Redesigning a minibinder against a bacterial four helix bundle protein

The target is a bacterial four helix bundle protein: MPHAFDKLEVWKRSFNLTLRIYLEFEKYPIYALREQILRSSLSIPSNIAEGAERSSNKDFIRFLHIAKGSSAELRTQLMLVEKLNNHSSKTVTEMIKELNEISSMLHGLIERLKQQL

The starting binder is: MSDAEALRVFLRIVEQFGVPTSADAKILVDMMLRENPNDPEVKEAAREVIPALKEKGADPEVVEKFRELANQ

In silico complex, binder last:
């Protein structure tokens, strides 16, 4: 069974990333992209939290896959920001790096949970 | 950012995107109680979030979770 601290750590990092993304993008001029970025970012910690409340590893894995899908969607949206209006590219580059680490943590957690089925 | 700053950004998210689920509220509040017990700035920020949660129709259990943080 993965340690409860591991799921808390990935939740905490994704939640903090969501807050940073909100602050960076709240006035981003392309409305549709801004809304997609904010929703994708919030989806990551929310699905981790929801999965953590489930009683079975199978259910937890299902929610973690949703969170991982949202992380991939967000990564693509941030890469698009880098292409369109690259004014804060260092900040966005660091967010993409953090997102890659979160995605790796989600993958590792899913694989460990699968070993326990 | 500090936990108080995090709660104030979270307040802006609630105002724009709506209330957290019970699961989100539980893990957020439990973490802040553990990491920053009795922090007066965290208590004050939690008090600011509660009216916004009520206005947005949060379940009573979500509001009560944030009261744990405000009243620690």
């Amino acid at each position: 069974m993965p340690h409860a601290f591991d799921k808390l750590e990935v939740w905490k990092r994704s939640f903090n990333l969501t807050l940073r993304i909100y602050l960076e993008f709240e006035k981003y001029p392309i409305y549709a992209l801004r809304e997609q970025i904010l929703r994708s970012s919030l989806s990551i910690p929310s699905n981790i939290a929801e999965g953590a409340e489930r009683s079975s590893n199978k259910d937890f894995i299902r929610f973690l896959h949703i969170a991982k899908g949202s992380s991939a969607e967000l990564r693509t949206q941030l890469m698009l920001v880098e292409k369109l209006n690259n004014h804060s590219s260092k900040t966005v580059t660091e967010m993409i790096k953090e997102l890659n680490e979160i995605s790796s943590m989600l993958h590792g957690l899913i694989e460990r949970l699968k070993q326990q089925l | 950012m500090s936990d108080a700053e995090a709660l104030r950004v979270f307040l802006r998210i609630v105002e724009q995107f709506g209330v957290p689920t019970s699961a989100d509220a539980k893990i957020l509040v439990d973490m802040m109680l553990r990491e920053n017990p009795n922090d007066p700035e965290v208590k004050e920020a939690a008090r600011e979030v509660i009216p916004a949660l009520k206005e947005k129709g949060a379940d009573p259990e979500v509001v009560e979770k944030f009261r744990e943080l405000a009243n620690q």

Every structure and binding outcome here comes from prediction rather than measurement.

The first trial makes Val9Ala, Arg12Trp and Gln16Arg in the starting binder's first helix. Val9 rests on target Leu19 and Leu23, Arg12 lies against target Tyr22 and pairs with Glu26, and Gln16 hydrogen-bonds to that tyrosine. Checked in silico, this looks like a large downgrade. No reliable pose emerges, perhaps because several neighboring contacts are disturbed at once.

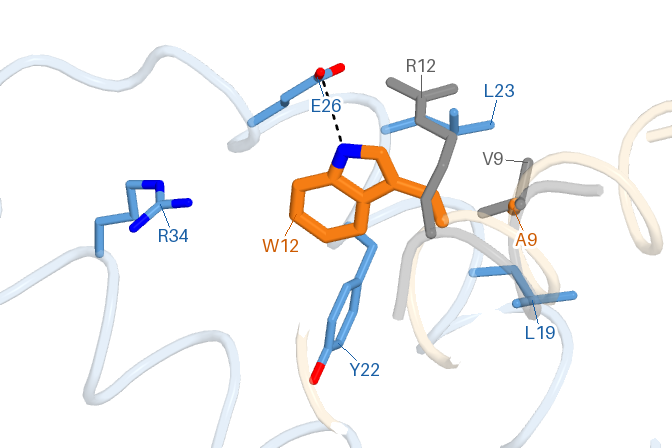
Arg12Trp and Val9Ala near target Leu19, Tyr22, Leu23 and Glu26, with old side chains gray, new ones orange and target residues blue. Each close-up shows one of several predicted models, with close polar atoms joined by dashes; the text goes by what most predictions agree on, which may be fewer bonds.

The start remains the incumbent, the best design so far, and receives Ala6Ser and Arg12Tyr. Ala6 only grazes target Leu19, while Arg12 engages target Tyr22 and Glu26. The variant shows a large loss in predicted affinity. Tyr12 scarcely reaches the glutamate, and binder Gln16 loses its hydrogen bond. Removing the salt bridge is a likely cause.

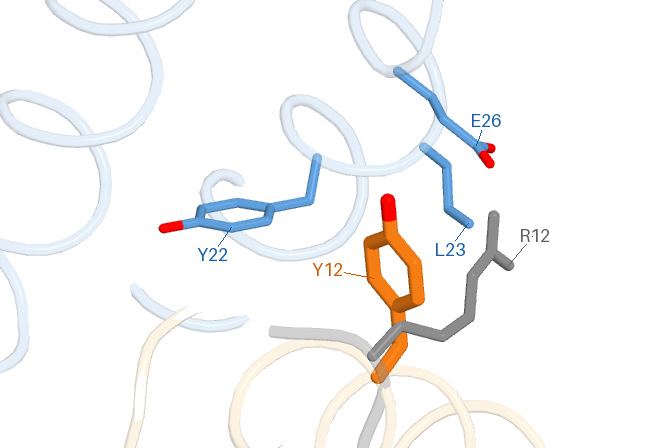
Arg12Tyr beside target Tyr22, Leu23 and Glu26.

Next come Phe17Pro, Ala23Arg and Asp24Ala. Phe17 sits against target Glu35, Leu38 and Arg39; on the binder's second helix, Ala23 meets target Ala49 and Asp24 hydrogen-bonds to target Ser46. The predicted outcome for binding is a steep decline. Arg23 pairs with target Glu50, but the pose shifts and Pro17 and Ala24 make little contact. Proline may also distort its helix.

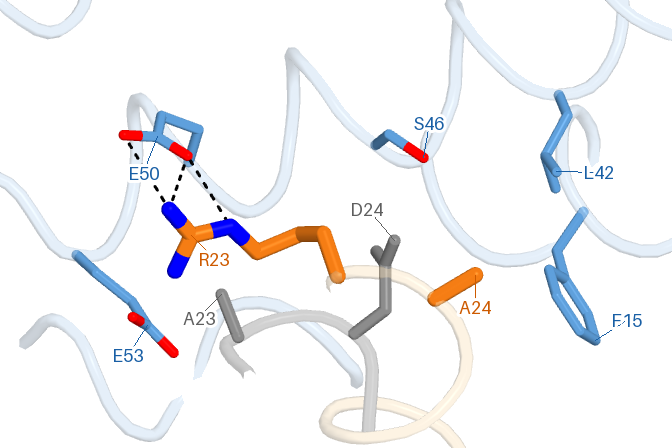
Ala23Arg and Asp24Ala near target Ser46 and Glu50, with the old binder laid onto the new pose.

Phe10Leu, Arg12Leu and Asp24Tyr replace residues that touch, respectively, the target's Phe15, its Tyr22 and Glu26, and its Ser46. Modeling suggests that, versus the incumbent, they greatly loosen binding. The binder cannot be placed with confidence, so lost polar contacts and crowding by tyrosine are only possible explanations.

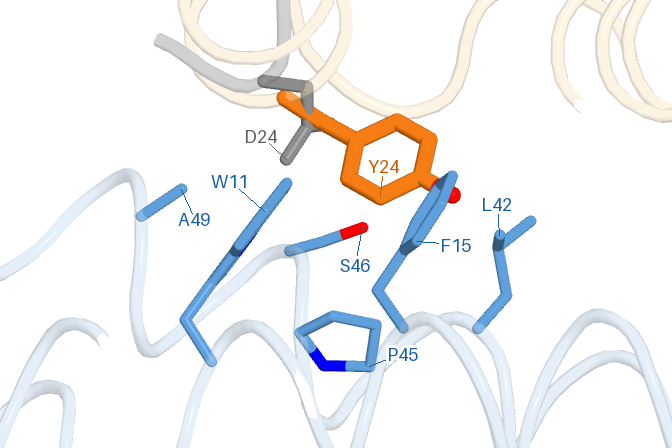
Asp24Tyr among target Trp11, Phe15, Pro45 and Ser46.

The fifth trial combines Arg12His, Leu28Ile and Met31Glu. Arg12 pairs with target Glu26, Leu28 covers target Trp11 and Phe15, and Met31 lies against target Leu8, Trp11 and Lys12. In silico, this looks like a severe downgrade. There is no dependable pose to inspect, though histidine, shorter and mostly neutral, probably substitutes poorly for arginine.

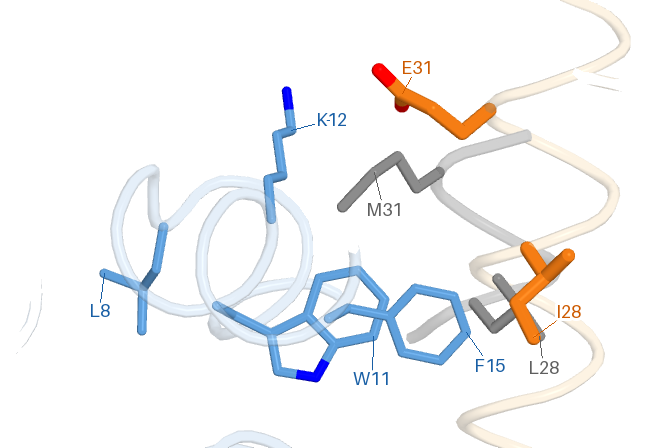
Met31Glu and Leu28Ile beside target Leu8, Trp11, Lys12 and Phe15.

Gln16His and Asp24Asn alter the residues that hydrogen-bond to target Tyr22 and Ser46. The variant gains predicted affinity and becomes the incumbent, carrying both changes forward. The old bonds survive, while His16 also leans on target Tyr22 and bonds to target Glu35, and Asn24 bonds to target Trp11. Binder Val9 and Phe17 extend their packing too. The richer polar network plausibly helps, but neither change can take sole credit.

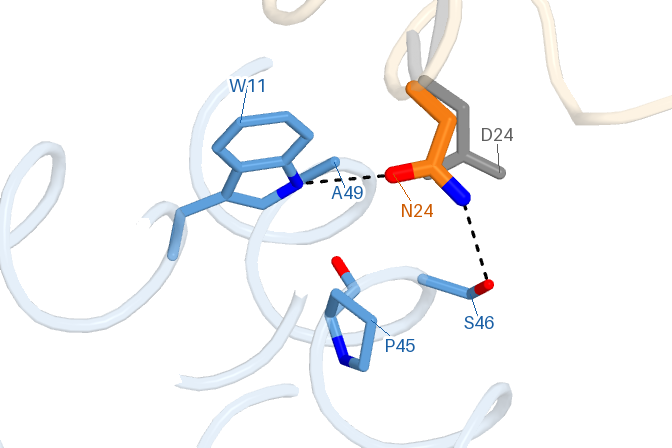
Asp24Asn among target Trp11, Pro45, Ser46 and Ala49.

The binder now receives Ala23Phe and Glu35Met. Its Ala23 nestles against target Ala49 and Glu53, and its Glu35 forms a salt bridge with target Lys12. The computed outcome for binding is a sharp decline. No trustworthy pose results; the ring may be too bulky, and methionine cannot keep the charge pair.

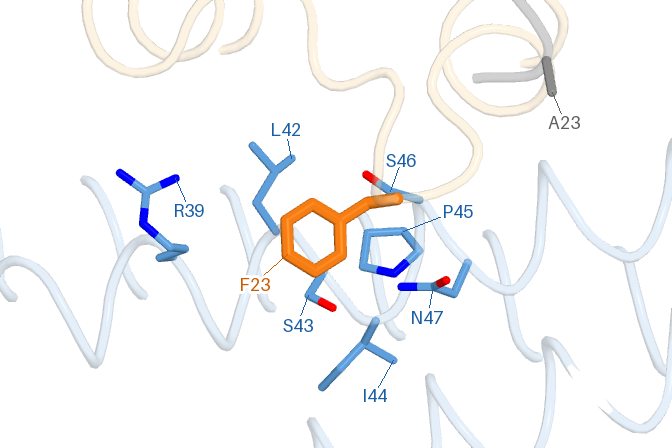
Ala23Phe laid onto the earlier design's pose, near target Leu42, Pro45 and Ser46.

Ala6Ser, Pro20Arg and Arg67Glu follow. Ala6 brushes target Leu19, and the others have no lasting target contact. The modeled complex suggests that binding is essentially unchanged. Ser6 stays marginal and Arg20 and Glu67 find no steady partner, while gains and losses elsewhere may cancel. The incumbent stays.

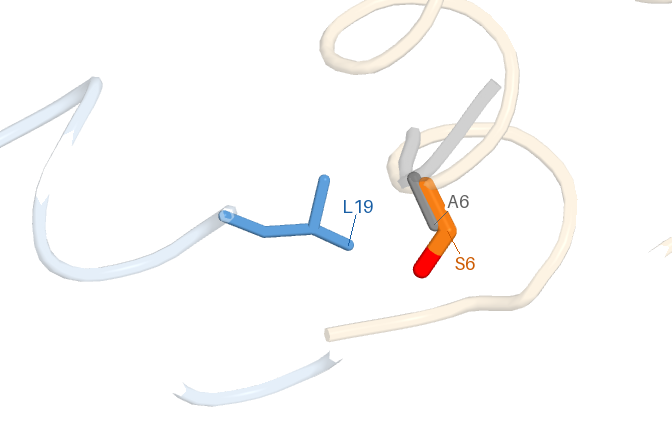
Ala6Ser beside target Leu19.

The ninth trial makes Ala6Lys, His16Phe and Glu35Asp. Ala6 skims target Leu19, His16 bonds to target Tyr22 and Glu35, and the binder's own Glu35 pairs with target Lys12. Checked computationally, this looks like a downgrade. Lys6 gains a hydrogen bond to target Asn16, but Phe16 offers only packing and Asp35 hardly reaches the target lysine. The lost polar contacts probably outweigh the gain.

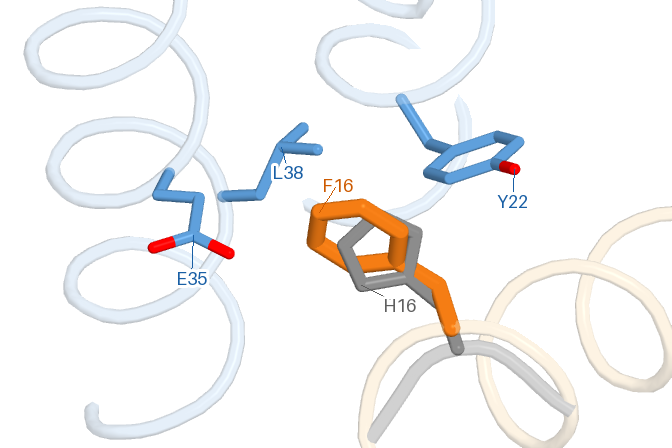
His16Phe near target Tyr22, Glu35 and Leu38.

Asn24Asp and Met31Glu come next. Asn24 bonds to target Trp11 and Ser46, and Met31 rests on target Trp11 and Lys12. Predicted affinity is about level, and the incumbent stands. Asp24 keeps those hydrogen bonds, while Glu31 touches target Leu8 and forms a salt bridge with target Lys12, which may offset its lost tryptophan contact.

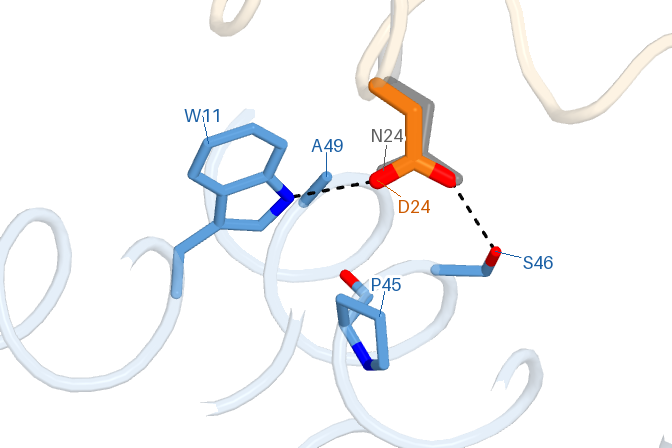
Asn24Asp among target Trp11, Pro45, Ser46 and Ala49.

Two changes are made to the binder, Glu15Lys and Ala23Pro. Glu15 has no steady partner, whereas Ala23 meets target Ala49 and Glu53. The expected outcome for binding is a large decline. Lys15 stays clear of the target, Pro23 sits against target Glu50, and the hydrogen bonds to target Tyr22 and Trp11 disappear. Proline, lacking a backbone amide hydrogen, may unsettle the second helix.

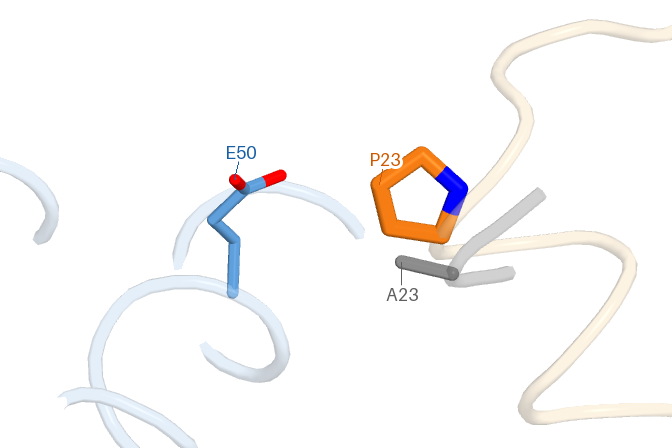
Ala23Pro beside target Glu50, with the old binder laid onto the new pose.

Lys26Glu, Ile27Met and Glu35Asp all fall in the second helix. Lys26 grazes target Glu53, Ile27 contacts target Trp11 and Ala49, and binder Glu35 pairs with target Lys12. The model suggests little change in binding, so the incumbent remains. Met27 keeps the packing and Asp35 this time holds the salt bridge. Glu26 sits near the like charge of target Glu53, apparently at little cost.

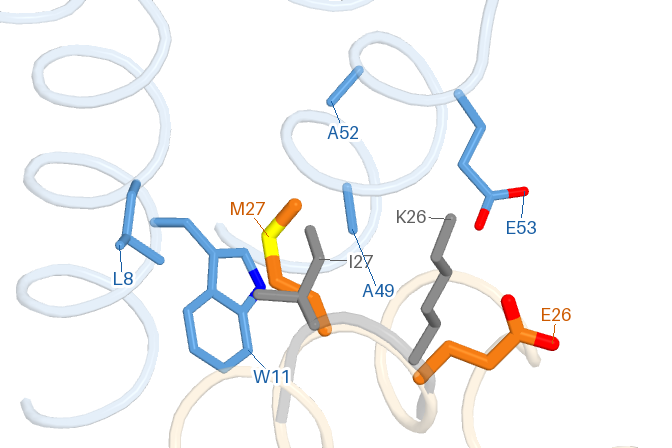
Ile27Met and Lys26Glu near target Trp11, Ala49 and Glu53.

The thirteenth trial makes Phe17His, Ala23Leu and Met31Gln. Phe17 covers target Leu38, Arg39 and Leu42, Ala23 meets target Ala49 and Glu53, and Met31 touches target Trp11 and Lys12. In silico, the combination looks like a downgrade. Leu23 retains its partners, but Gln31 loses the tryptophan and His17 trades its patch for target Tyr22. Reduced hydrophobic packing is a reasonable explanation.

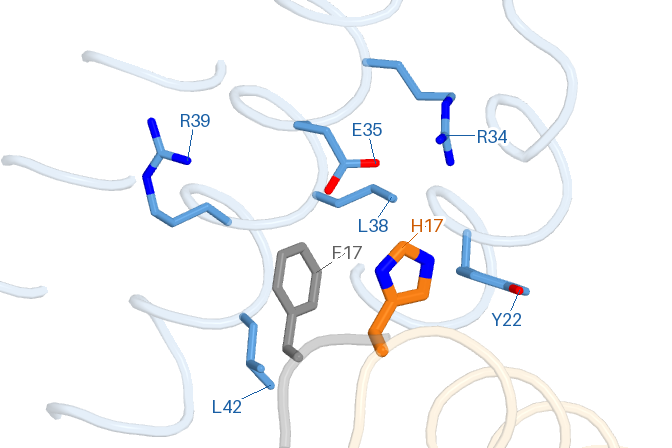
Phe17His near target Tyr22, Leu38, Arg39 and Leu42.

Arg12Ser, Phe17Tyr and Ala23Arg alter the salt bridge to target Glu26 and the packing around target Leu42 and Ala49. Predicted affinity falls heavily. Arg23 pairs with target Glu50, but Ser12 cannot form a salt bridge. Tyr17 leaves target Arg39 and Leu42 and bonds to target Glu35, which binder His16 releases, suggesting that the two compete.

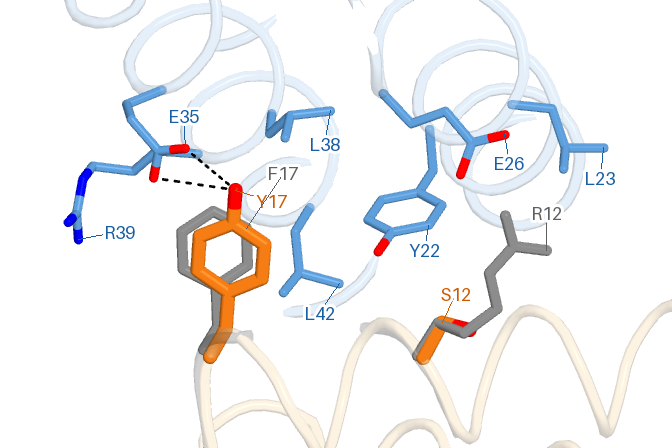
Phe17Tyr and Arg12Ser near target Tyr22, Glu26, Glu35 and Leu38.

The binder next takes Glu15Lys, Pro20Arg and Ile27Val. Of the old residues only Ile27 steadily touches the target, at Trp11 and Ala49. The predicted outcome for binding is an improvement, and all three changes enter the incumbent. Val27 keeps those partners, and binder Asn24 gains packing against target Phe15 and Pro45. Lys15 has no steady contact, and Arg20 approaches the like charge of target Arg39. The smaller valine may let the helix settle closer, though its effect is not isolated.

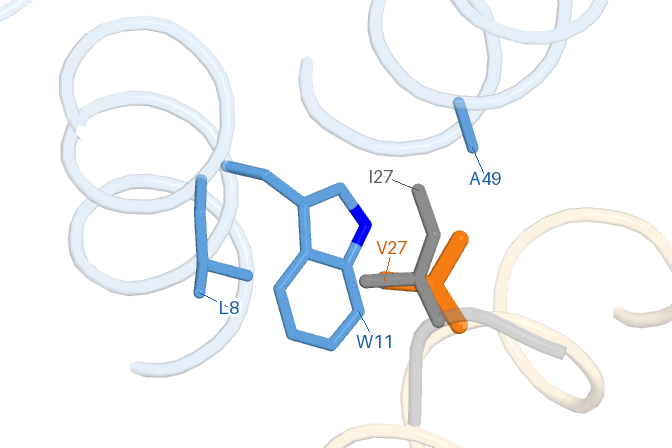
Ile27Val beside target Leu8, Trp11 and Ala49.

Phe17Met, Val27Ile and Arg67Glu are then tried. Phe17 lies on target Leu38, Arg39 and Leu42, Val27 meets target Trp11 and Ala49, and Arg67 is outside the interface. The modeled complex suggests much looser binding than the incumbent's. Met17 misses target Leu42, Ile27 exchanges target Ala49 for Phe5, and binder Asn24 loses its bond to target Trp11 and its recent packing. Both interface changes may contribute.

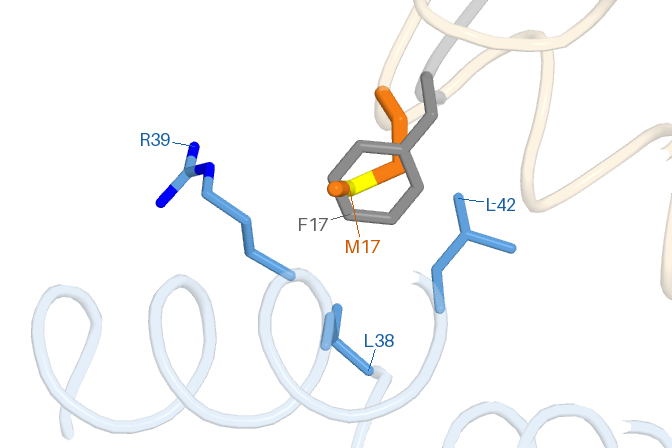
Phe17Met beside target Leu38, Arg39 and Leu42.

The best design overall carries Glu15Lys, Gln16His, Pro20Arg, Asp24Asn and Ile27Val. Its interface is confidently modeled, and it is predicted to bind far better than the start.

Its sequence is: MSDAEALRVFLRIVKHFGVRTSANAKVLVDMMLRENPNDPEVKEAAREVIPALKEKGADPEVVEKFRELANQ

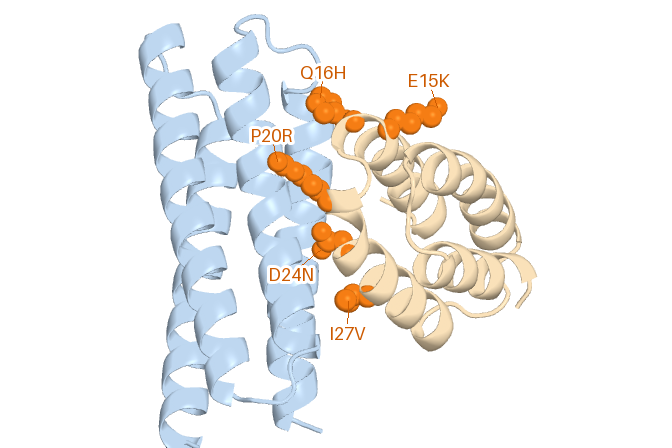
The final complex, with the target pale blue, the binder pale orange and side chains that differ from the start as orange spheres.

On the binder's first helix, the predictions favor arginine at 12 to pair with target Glu26, histidine at 16 to hydrogen-bond with target Tyr22 and Glu35, and phenylalanine at 17 to cover target Leu38, Arg39 and Leu42. Binder Val9, Phe10 and Ile13 supply the surrounding hydrophobic packing.

On the second helix, they favor a small alanine at 23, asparagine or possibly aspartate at 24 for target Trp11 and Ser46, and nonpolar residues at 27 and 28 against that tryptophan, with valine and leucine in the best design. Binder positions 26, 31 and 35 appear more flexible, although the tolerated variants all keep a salt bridge to target Lys12.

The predictions argue against replacing binder Arg12 or Phe17, putting proline or bulky residues at 23, and removing the hydrogen bonds at 16 or 24. Each warning rests on combined changes, but in these trials a new salt bridge to target Glu50 never makes up for disturbing those central contacts.